The target was a DUF1697 domain-containing protein from Henriciella.

Target sequence: MRLNRWITFLRGVNVGSGKRLPMKALAAALEEAGYTNVATYIQSGNIVFDSEHDNYWDVSADLTDLLRENFDITPRSQVYAPQDLVRIITLNPYKDEGLEEPKSVHFFLLAEPAEEARLDDLQEIKAHNEAFELTDEAFYLLAPDGIGRSKLVEKLDRLLGVPMTGRNMRTIYKVAELAGLDVEAL

Starting binder sequence: SYKAYKAIFESLMPGKEPTQEVVREVYRRFKERVKERGLDLDEGRQMFQFFLREWRNKAAAAAQ

This is the structural model for those sequences.
């Protein structure tokens, strides 16, 4: 019996007026289903756990079934191994800015490569103090004034054209720490 | 199903490194073959990220 560690970011949970997903109840349901070392961070659907599953699709399918069975919701999940999160964090070009102000740096984790992204349009609409970088796994945004009034963020879904879920750098590093990663080396 | 998507992916990646340019081309061809075989393209897109992560992790381990 070999356990593997998994990191999951749920898309669109606990936002607006939709049905709430109590994260403590989710953790309890995961433990009841046989997952171990379950940890969650804040209400945005950040989960770490150990499982005998040795592949992404079994984890993803099992989470989908568990969420439907126990909570009557089917949010999409983005499943990562610890080394995936290391790669994504390491490729962030705004590490220094984020260490100074973690809420000014945002990781938009992509569900699929954004091969038809309209980067020129994003460049034209961004604020003068915003900067971004796109990889096949993430869109990194430096937003010193936050994302709430960002015209770039308002159009991001349309201009990237792929499903994504956003987390600020504080959240990313907290989840990495819960996953047992050495965040001081990142 | 999952095995059908994986077979398509594994037919496209041998002998290549998972650089962004290569990944873009592999993904384009992957989508074409998913469509040609009548498989669900939305499911295929999600599966591709899983296969890409596995590919990159294996390539990184081999470079160690």
């Amino acid at each position: 019996m070999r356990l593997n560690r998994w990191i999951t970011f749920l898309r669109g949970v606990n936002v607006g007026s939709g049905k709430r997903l109590p994260m403590k109840a989710l953790a309890a349901a995961l433990e009841e289903a046989g997952y171990t070392n379950v940890a969650t961070y804040i209400q945005s659907g950040n989960i770490v756990f150990d499982s005998e599953h040795d592949n992404y699709w079994d984890v993803s399918a099992d989470l989908t079934d568990l969420l439907r069975e126990n909570f009557d919701i089917t949010p999409r999940s983005q499943v990562y191994a610890p080394q995936d999160l290391v790669r994504i964090i390491t490729l962030n070009p705004y590490k220094d800015e984020g260490l100074e102000e973690p809420k000014s740096v945002h990781f938009f984790l992509l569900a699929e490569p954004a091969e038809e992204a309209r980067l020129d349009d994003l460049q034209e609409i961004k604020a003068h103090n915003e900067a971004f970088e796109l990889t096949d796994e993430a869109f990194y945004l430096l937003a010193p004034d936050g994302i709430g009034r960002s015209k770039l963020v308002e159009k991001l879904d349309r201009l990237l054209g792929v499903p994504m879920t956003g987390r600020n750098m504080r959240t990313i590093y907290k989840v990495a720490e819960l996953a047992g990663l050495d965040v001081e080396a990142l | 199903s999952y095995k059908a998507y994986k077979a398509i992916f594994e037919s496209l990646m041998p002998g290549k490194e998972p650089t962004q340019e290569v990944v873009r081309e592999v993904y384009r061809r992957f989508k074409e073959r998913v469509k040609e075989r009548g498989l669900d393209l939305d499911e295929g897109r999600q599966m591709f990220q899983f296969f890409l992560r596995e590919w990159r992790n294996k390539a990184a381990a081999a470079a160690q």

All structures and changes in binding described here were computational predictions, and none was checked by experiment.

The first variant, Q20P+F51Y, was compared with the starting design as the reference. In the binder's second helix, Gln20 grazed the target's Leu134, Thr135 and Asp136, while Phe51 in the third helix had no stable partner. The variant's predicted affinity sank below the reference. Tyr51 reached the target's Trp57, but Pro20 held no lasting contact. Proline's rigidity or the added hydroxyl could have been responsible.

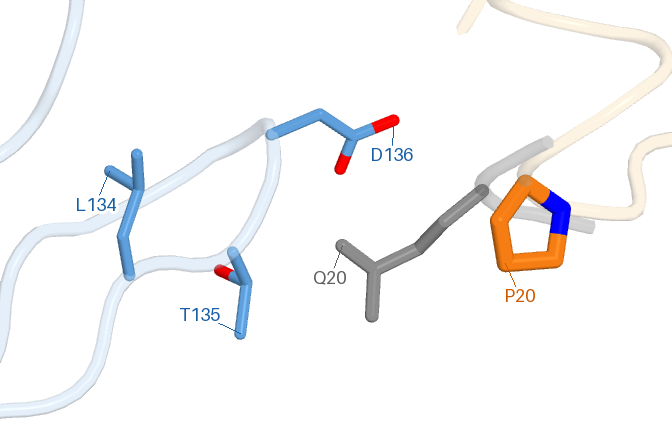
Q20P near the target's Leu134, Thr135 and Asp136, with the old side chain gray, the new one orange and target residues blue. Throughout, dashed lines are the polar contacts of just the one model drawn; the description keeps to bonds found in a majority of the models.

R28E+Q46D changed Arg28 in helix 2, which brushed the target's Glu115, and Gln46 in helix 3, which brushed its Ser60 and Arg76. When the pair was introduced, modelled binding weakened. Asp46 formed a salt bridge with Arg76, but Glu28 lay near Glu115 and Asp46 near the target's Glu112. Repulsion from this acidic loop probably outweighed the new bridge, and the binder's Gln49 also lost a backbone hydrogen bond.

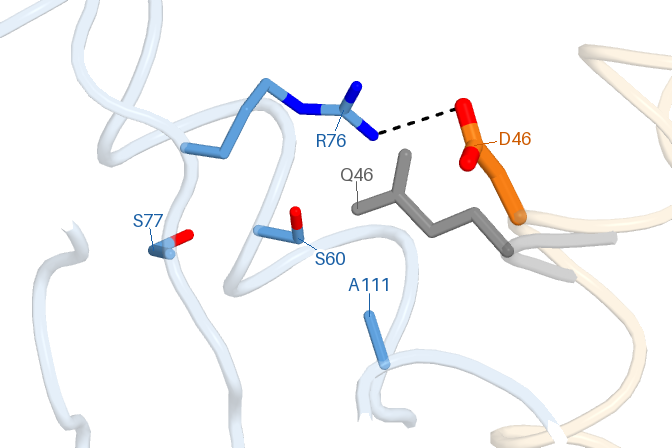
Q46D beside the target's Ser60 and Arg76.

F50L replaced a helix 3 ring that lay against Tyr56, Trp57 and Ser60 on a target helix. What came of it was a predicted decline in binding. Leu50 touched only Tyr56, and the binder's Tyr27 lost its hydrogen bond to the target's Glu112. The smaller side chain apparently covered this aromatic patch less well.

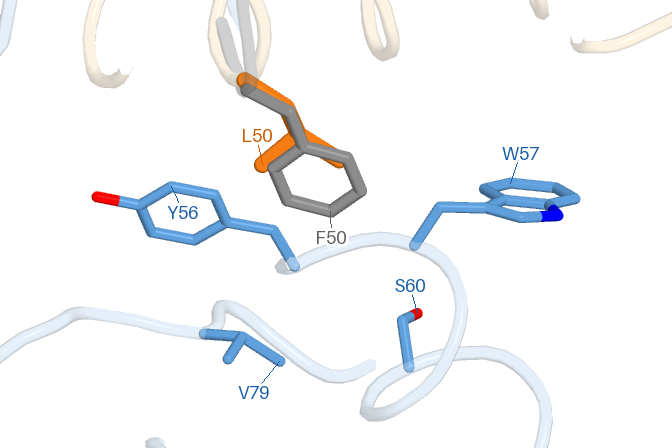
F50L beside the target's Tyr56, Trp57 and Ser60.

V23N+F50L combined that mutation with one in helix 2, where Val23 only skimmed the target's Asp136. For predicted binding, the combination was neutral, and it was not kept. Asn23 hydrogen-bonded to Asp136, Leu50 met Tyr56 and Trp57, and helix 2 rearranged its contacts with the acidic loop. Since F50L alone had fared worse, Asn23 seemed to compensate.

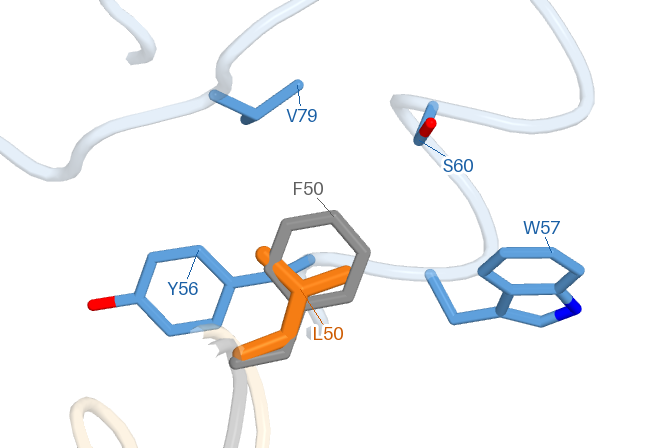
F50L, in the V23N+F50L variant, beside the target's Tyr56 and Trp57.

Y27F+R45K altered two residues facing the acidic loop. Tyr27 in helix 2 hydrogen-bonded to the target's Glu112 and rested on Pro113 and Glu115, while Arg45 in helix 3 formed a salt bridge with Glu112. With both mutations made, binding was expected to be better, and this variant became the reference. Phe27 lay against all three loop residues, and Lys45 kept the bridge. The hydroxyl thus appeared dispensable, although the similar contacts did not show which mutation helped.

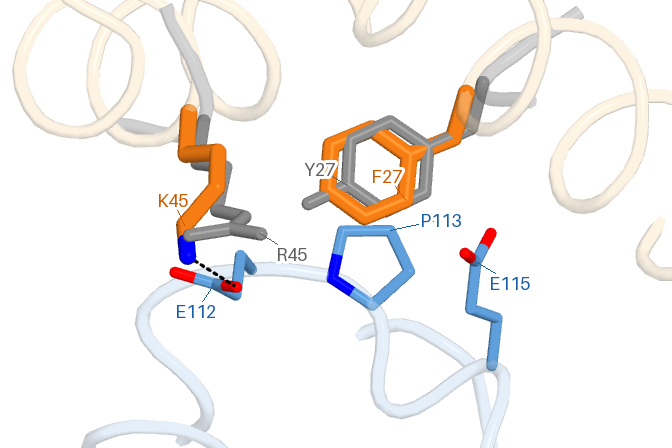
Y27F+R45K against the target's Glu112, Pro113 and Glu115.

R56L changed a helix 3 arginine that formed salt bridges with the target's Asp136 and Glu137 but also pressed against its positively charged Arg87. Engineered into the reference, the mutation greatly tightened predicted binding and was carried forward. Leu56 packed against Arg87 and Glu137, and the binder's Arg24 took over the bridge to Asp136, although its Gln49 lost several contacts. Leucine probably relieved the repulsion while covering the nonpolar stems of the charged side chains. A residue with salt bridges can still be worth replacing when a like charge sits beside it.

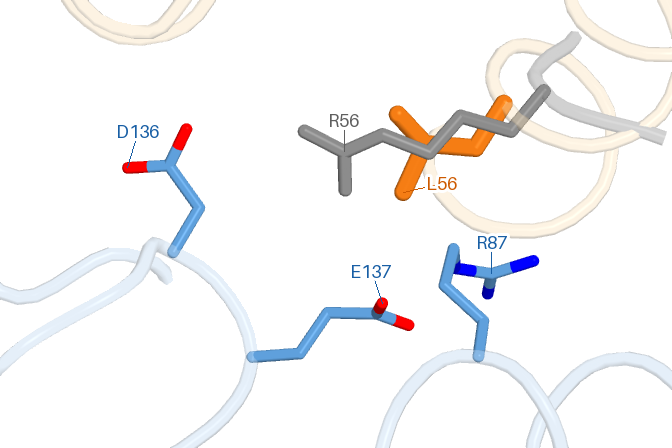
R56L among the target's Arg87, Asp136 and Glu137.

K45R+L56T revisited two helix 3 positions, where Lys45 leaned on the target's Glu112 and Leu56 on its Arg87 and Glu137. The variant's computed affinity fell below the reference. Arg45 formed a salt bridge with Glu112, while Thr56 touched Arg87 but no longer Glu137. Threonine is shorter and less suited to helices, a plausible cause, though the return to arginine may have contributed.

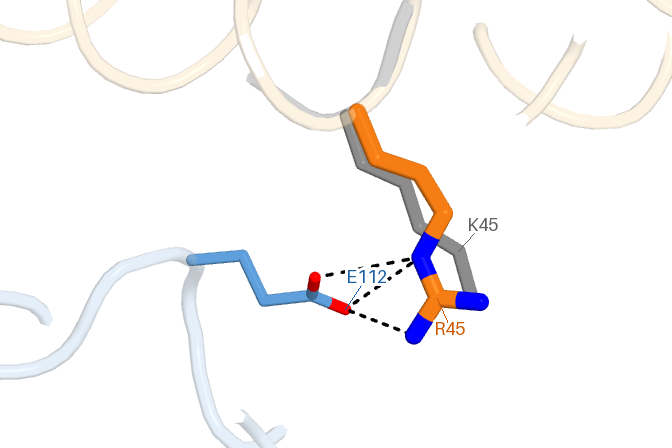
K45R next to the target's Glu112.

Q49M+E54L replaced two polar residues in helix 3: Gln49, by then touching only the target's Ala111, and Glu54, which lay on its Tyr56. Once these were introduced, predicted binding improved, giving a new reference. Met49 spread across Ala111, Glu112, Pro113 and Glu137, and Leu54 covered both Tyr56 and Trp57. Each widened the nonpolar contact, which probably explained the gain, but neither was tested alone.

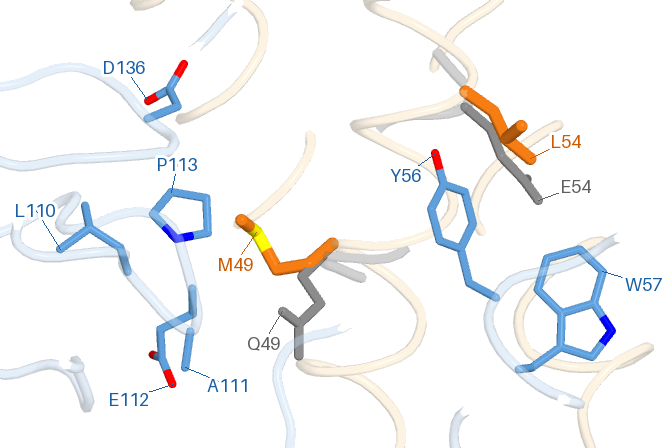
Q49M+E54L with the target's Tyr56, Trp57, Ala111, Glu112 and Pro113.

Q20K targeted the helix 2 glutamine, which now hydrogen-bonded to the backbone of the target's Leu134. The result was no real shift in predicted binding, and the reference stayed. Lys20 made the same bond, suggesting that either donor served and that the charge added little.

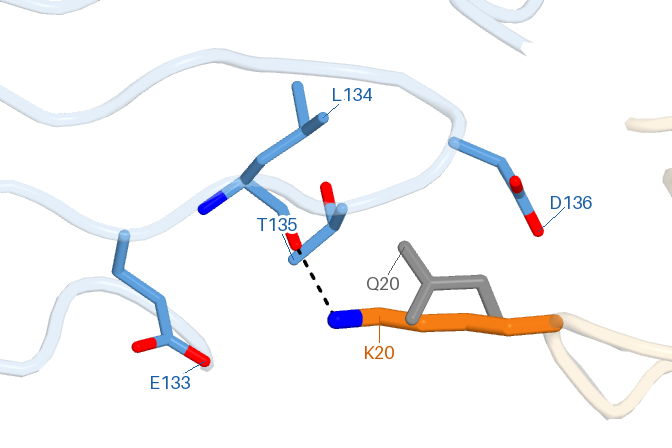
Q20K near the target's Leu134 and Asp136.

Q46E+M49I changed helix 3 at Gln46, hydrogen-bonded to the target's Ser60, and at Met49, which spanned Ala111 to Pro113 and Glu137. The pair was neutral for modelled binding and was not adopted. Glu46 gained a salt bridge with the target's Arg76, while Ile49 kept only Ala111 and Glu112. The bridge may have offset the reduced packing.

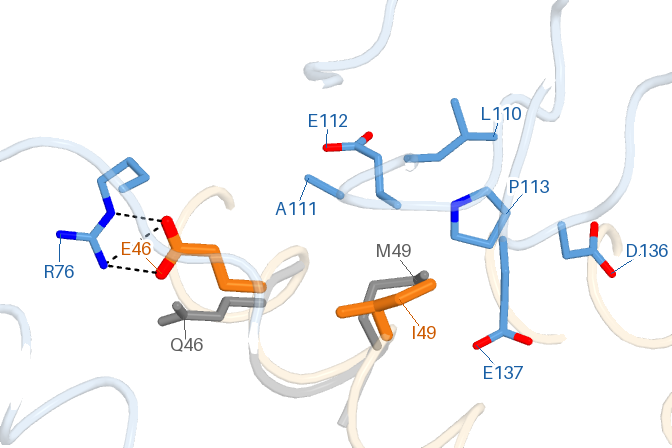
Q46E+M49I with the target's Arg76, Ala111, Glu112 and Pro113.

Q20E+L52I altered Gln20, the helix 2 partner of the target's Leu134 backbone, and Leu52 in helix 3, which grazed its Asp136. With these mutations, binding was predicted to be poorer. Glu20 moved onto Thr135 and Asp136, bonding to the latter's backbone but lying close to its negative charge, and Ile52 had no consistent contact. Repulsion was again a likely contributor.

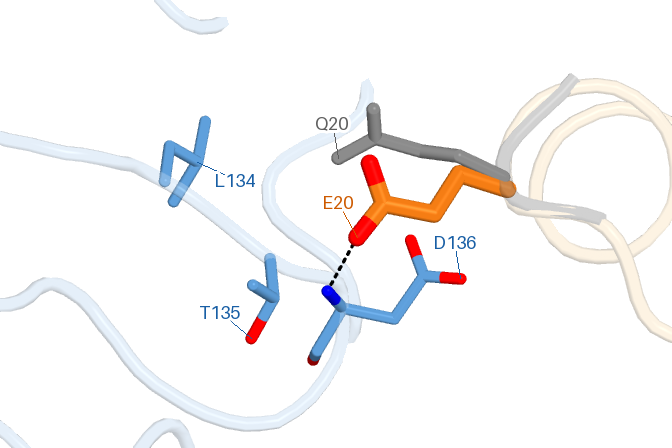
Q20E near the target's Leu134, Thr135 and Asp136.

R53S removed a well-connected arginine from helix 3. It packed against the target's Tyr56, Tyr80 and Asp84, hydrogen-bonded to Tyr80 and the Val79 backbone, and formed a salt bridge with Glu137. Built into the reference, the mutation roughly preserved predicted binding and was not kept. Ser53 touched only Tyr56, so the contacts did not explain the outcome. Perhaps the cost of burying arginine's charge cancelled what its bonds earned.

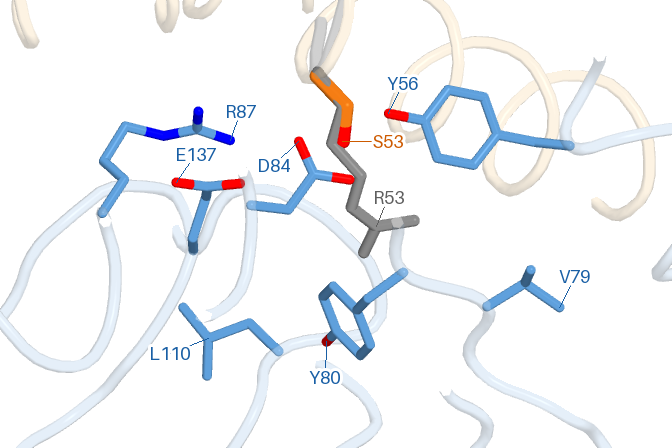
R53S among the target's Tyr56, Val79, Tyr80, Asp84 and Glu137.

Y2M+N57G changed Tyr2 in helix 1, which rested on the target's Trp57, and Asn57 in helix 3, which hydrogen-bonded to its Asp84 and Arg87. The variant's predicted affinity stayed level with the reference, which was retained. Met2 still met Trp57, while Gly57 only skimmed the target's Gln83 and Arg87. The asparagine's bonds seemed to matter little, unless methionine masked their loss.

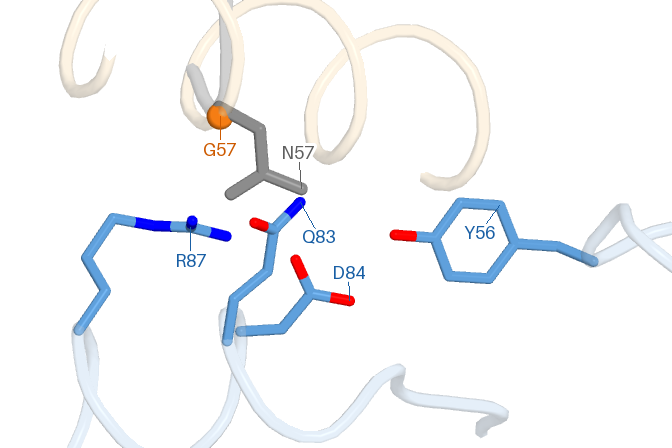
N57G near the target's Gln83, Asp84 and Arg87.

R24Y+L52Y placed tyrosines at Arg24 in helix 2, which touched the target's Glu115 and formed a salt bridge with Asp136, and at Leu52 in helix 3, which brushed Asp136. On their introduction, computed binding weakened. Tyr24 lay along the target's Pro113, Ala114 and Glu115, and Tyr52 hydrogen-bonded to Asp136. These contacts may not have repaid the lost salt bridge, and the binder's Arg53 also came close to the like charge of the target's Arg87.

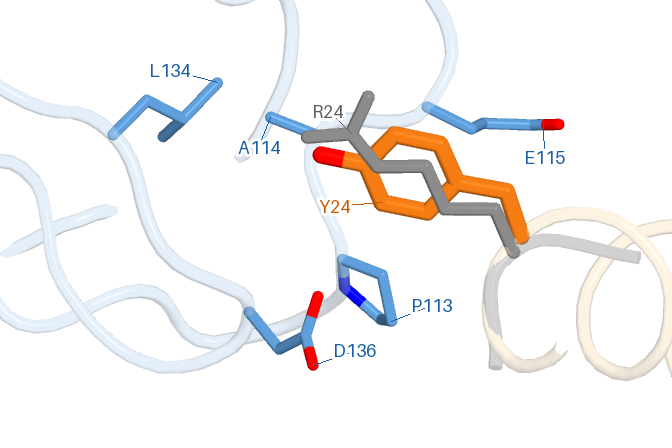
R24Y beside the target's Pro113, Ala114, Glu115 and Asp136.

F50L was then tried in the current reference, where Phe50 still covered the target's Tyr56, Trp57 and Ser60. It brought a drop in predicted binding. Leu50 held both aromatic partners but not Ser60, and the binder's Gln46 switched from Ser60 to Arg76. Even with Leu54 nearby, the larger ring appeared to fit better.

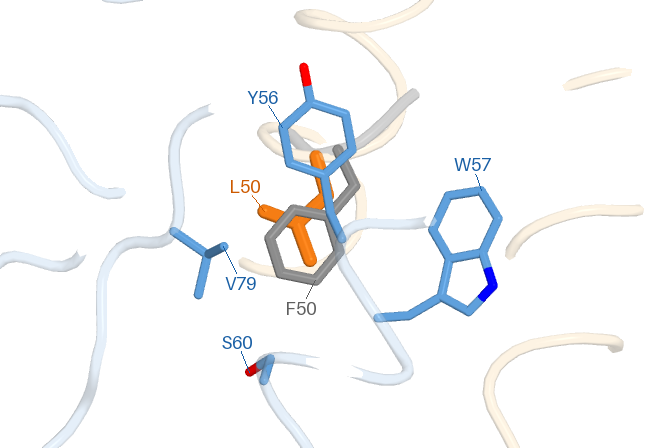
F50L against the target's Tyr56, Trp57 and Ser60.

Y2F+R53N changed Tyr2, the helix 1 contact with the target's Trp57, and Arg53, with its helix 3 network around the target's Tyr80 and Glu137. The pair was detrimental to predicted binding. Phe2 stayed on Trp57, while Asn53 touched Tyr56 and Asp84 and hydrogen-bonded to Arg87. Because serine had been tolerated at position 53, losing the arginine network was not a sufficient explanation. Asparagine's weak preference for helices or the change at position 2 may have mattered.

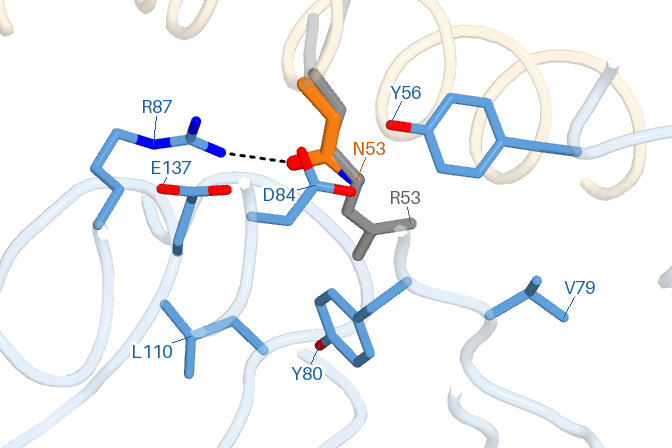
R53N among the target's Tyr56, Tyr80, Asp84 and Arg87.

F48M+F51N replaced two rings in helix 3: Phe48, on the target's Pro113, and Phe51, now on its Trp57. With both mutations made, binding was expected to be far poorer. The variant could not be placed reliably on the target, so its contacts were unknown. The rings may have supported the binder's fold as well as the interface, and their effects could not be separated.

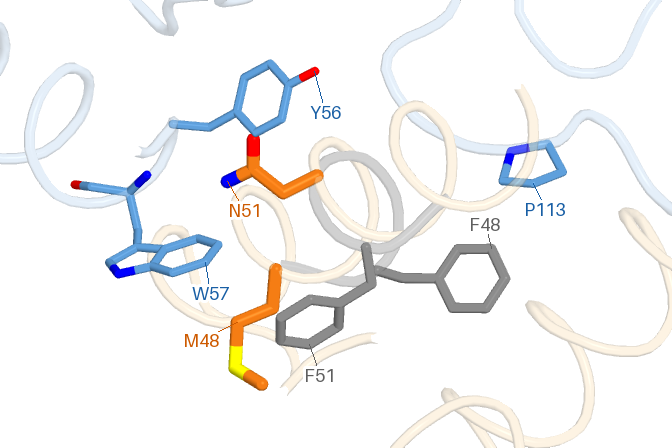
F48M+F51N overlaid on the reference pose, with the target's Tyr56, Trp57 and Pro113.

The best design overall carried Y27F+R45K+Q49M+E54L+R56L. It was predicted to bind far better than the starting design, with a confidently modelled interface.

Final binder sequence: SYKAYKAIFESLMPGKEPTQEVVREVFRRFKERVKERGLDLDEGKQMFMFFLRLWLNKAAAAAQ

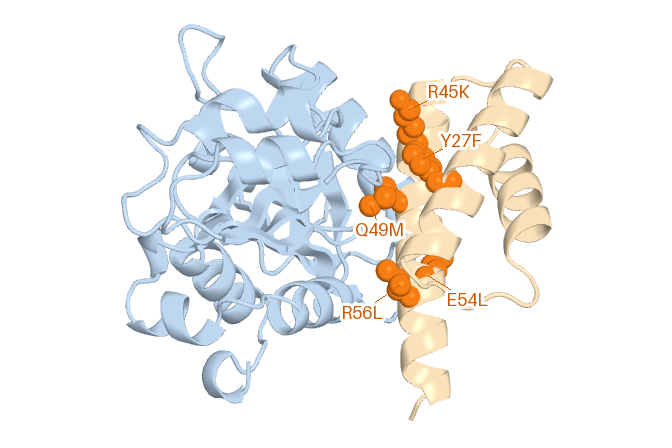
The final complex, with the target pale blue, the binder pale orange and the mutated side chains as orange spheres.

Against this target, the predictions favored an interface built on helix 3 and supported by helix 2. The target's Tyr56 and Trp57 suited large nonpolar side chains: phenylalanine at binder positions 50 and 51, and leucine at 54. The loop around its Pro113 suited phenylalanine at 27 and 48 and methionine at 49. The clearest single gain came from uncharged leucine at 56, beside the target's Arg87.

Positive charge fitted near the target's acidic residues, with the binder's Arg24, Lys31 and Lys45 facing Asp136, Glu115 and Glu112, respectively. Position 20 accepted glutamine or lysine, and the polar networks at 53 and 57 appeared less important than they looked. The predictions argued against arginine at 56, shrinking Phe50 on its own, and replacing Phe48 and Phe51 together. With less certainty, since these came from paired mutations, they also disfavored acidic side chains close to the target's Glu112, Glu115 or Asp136.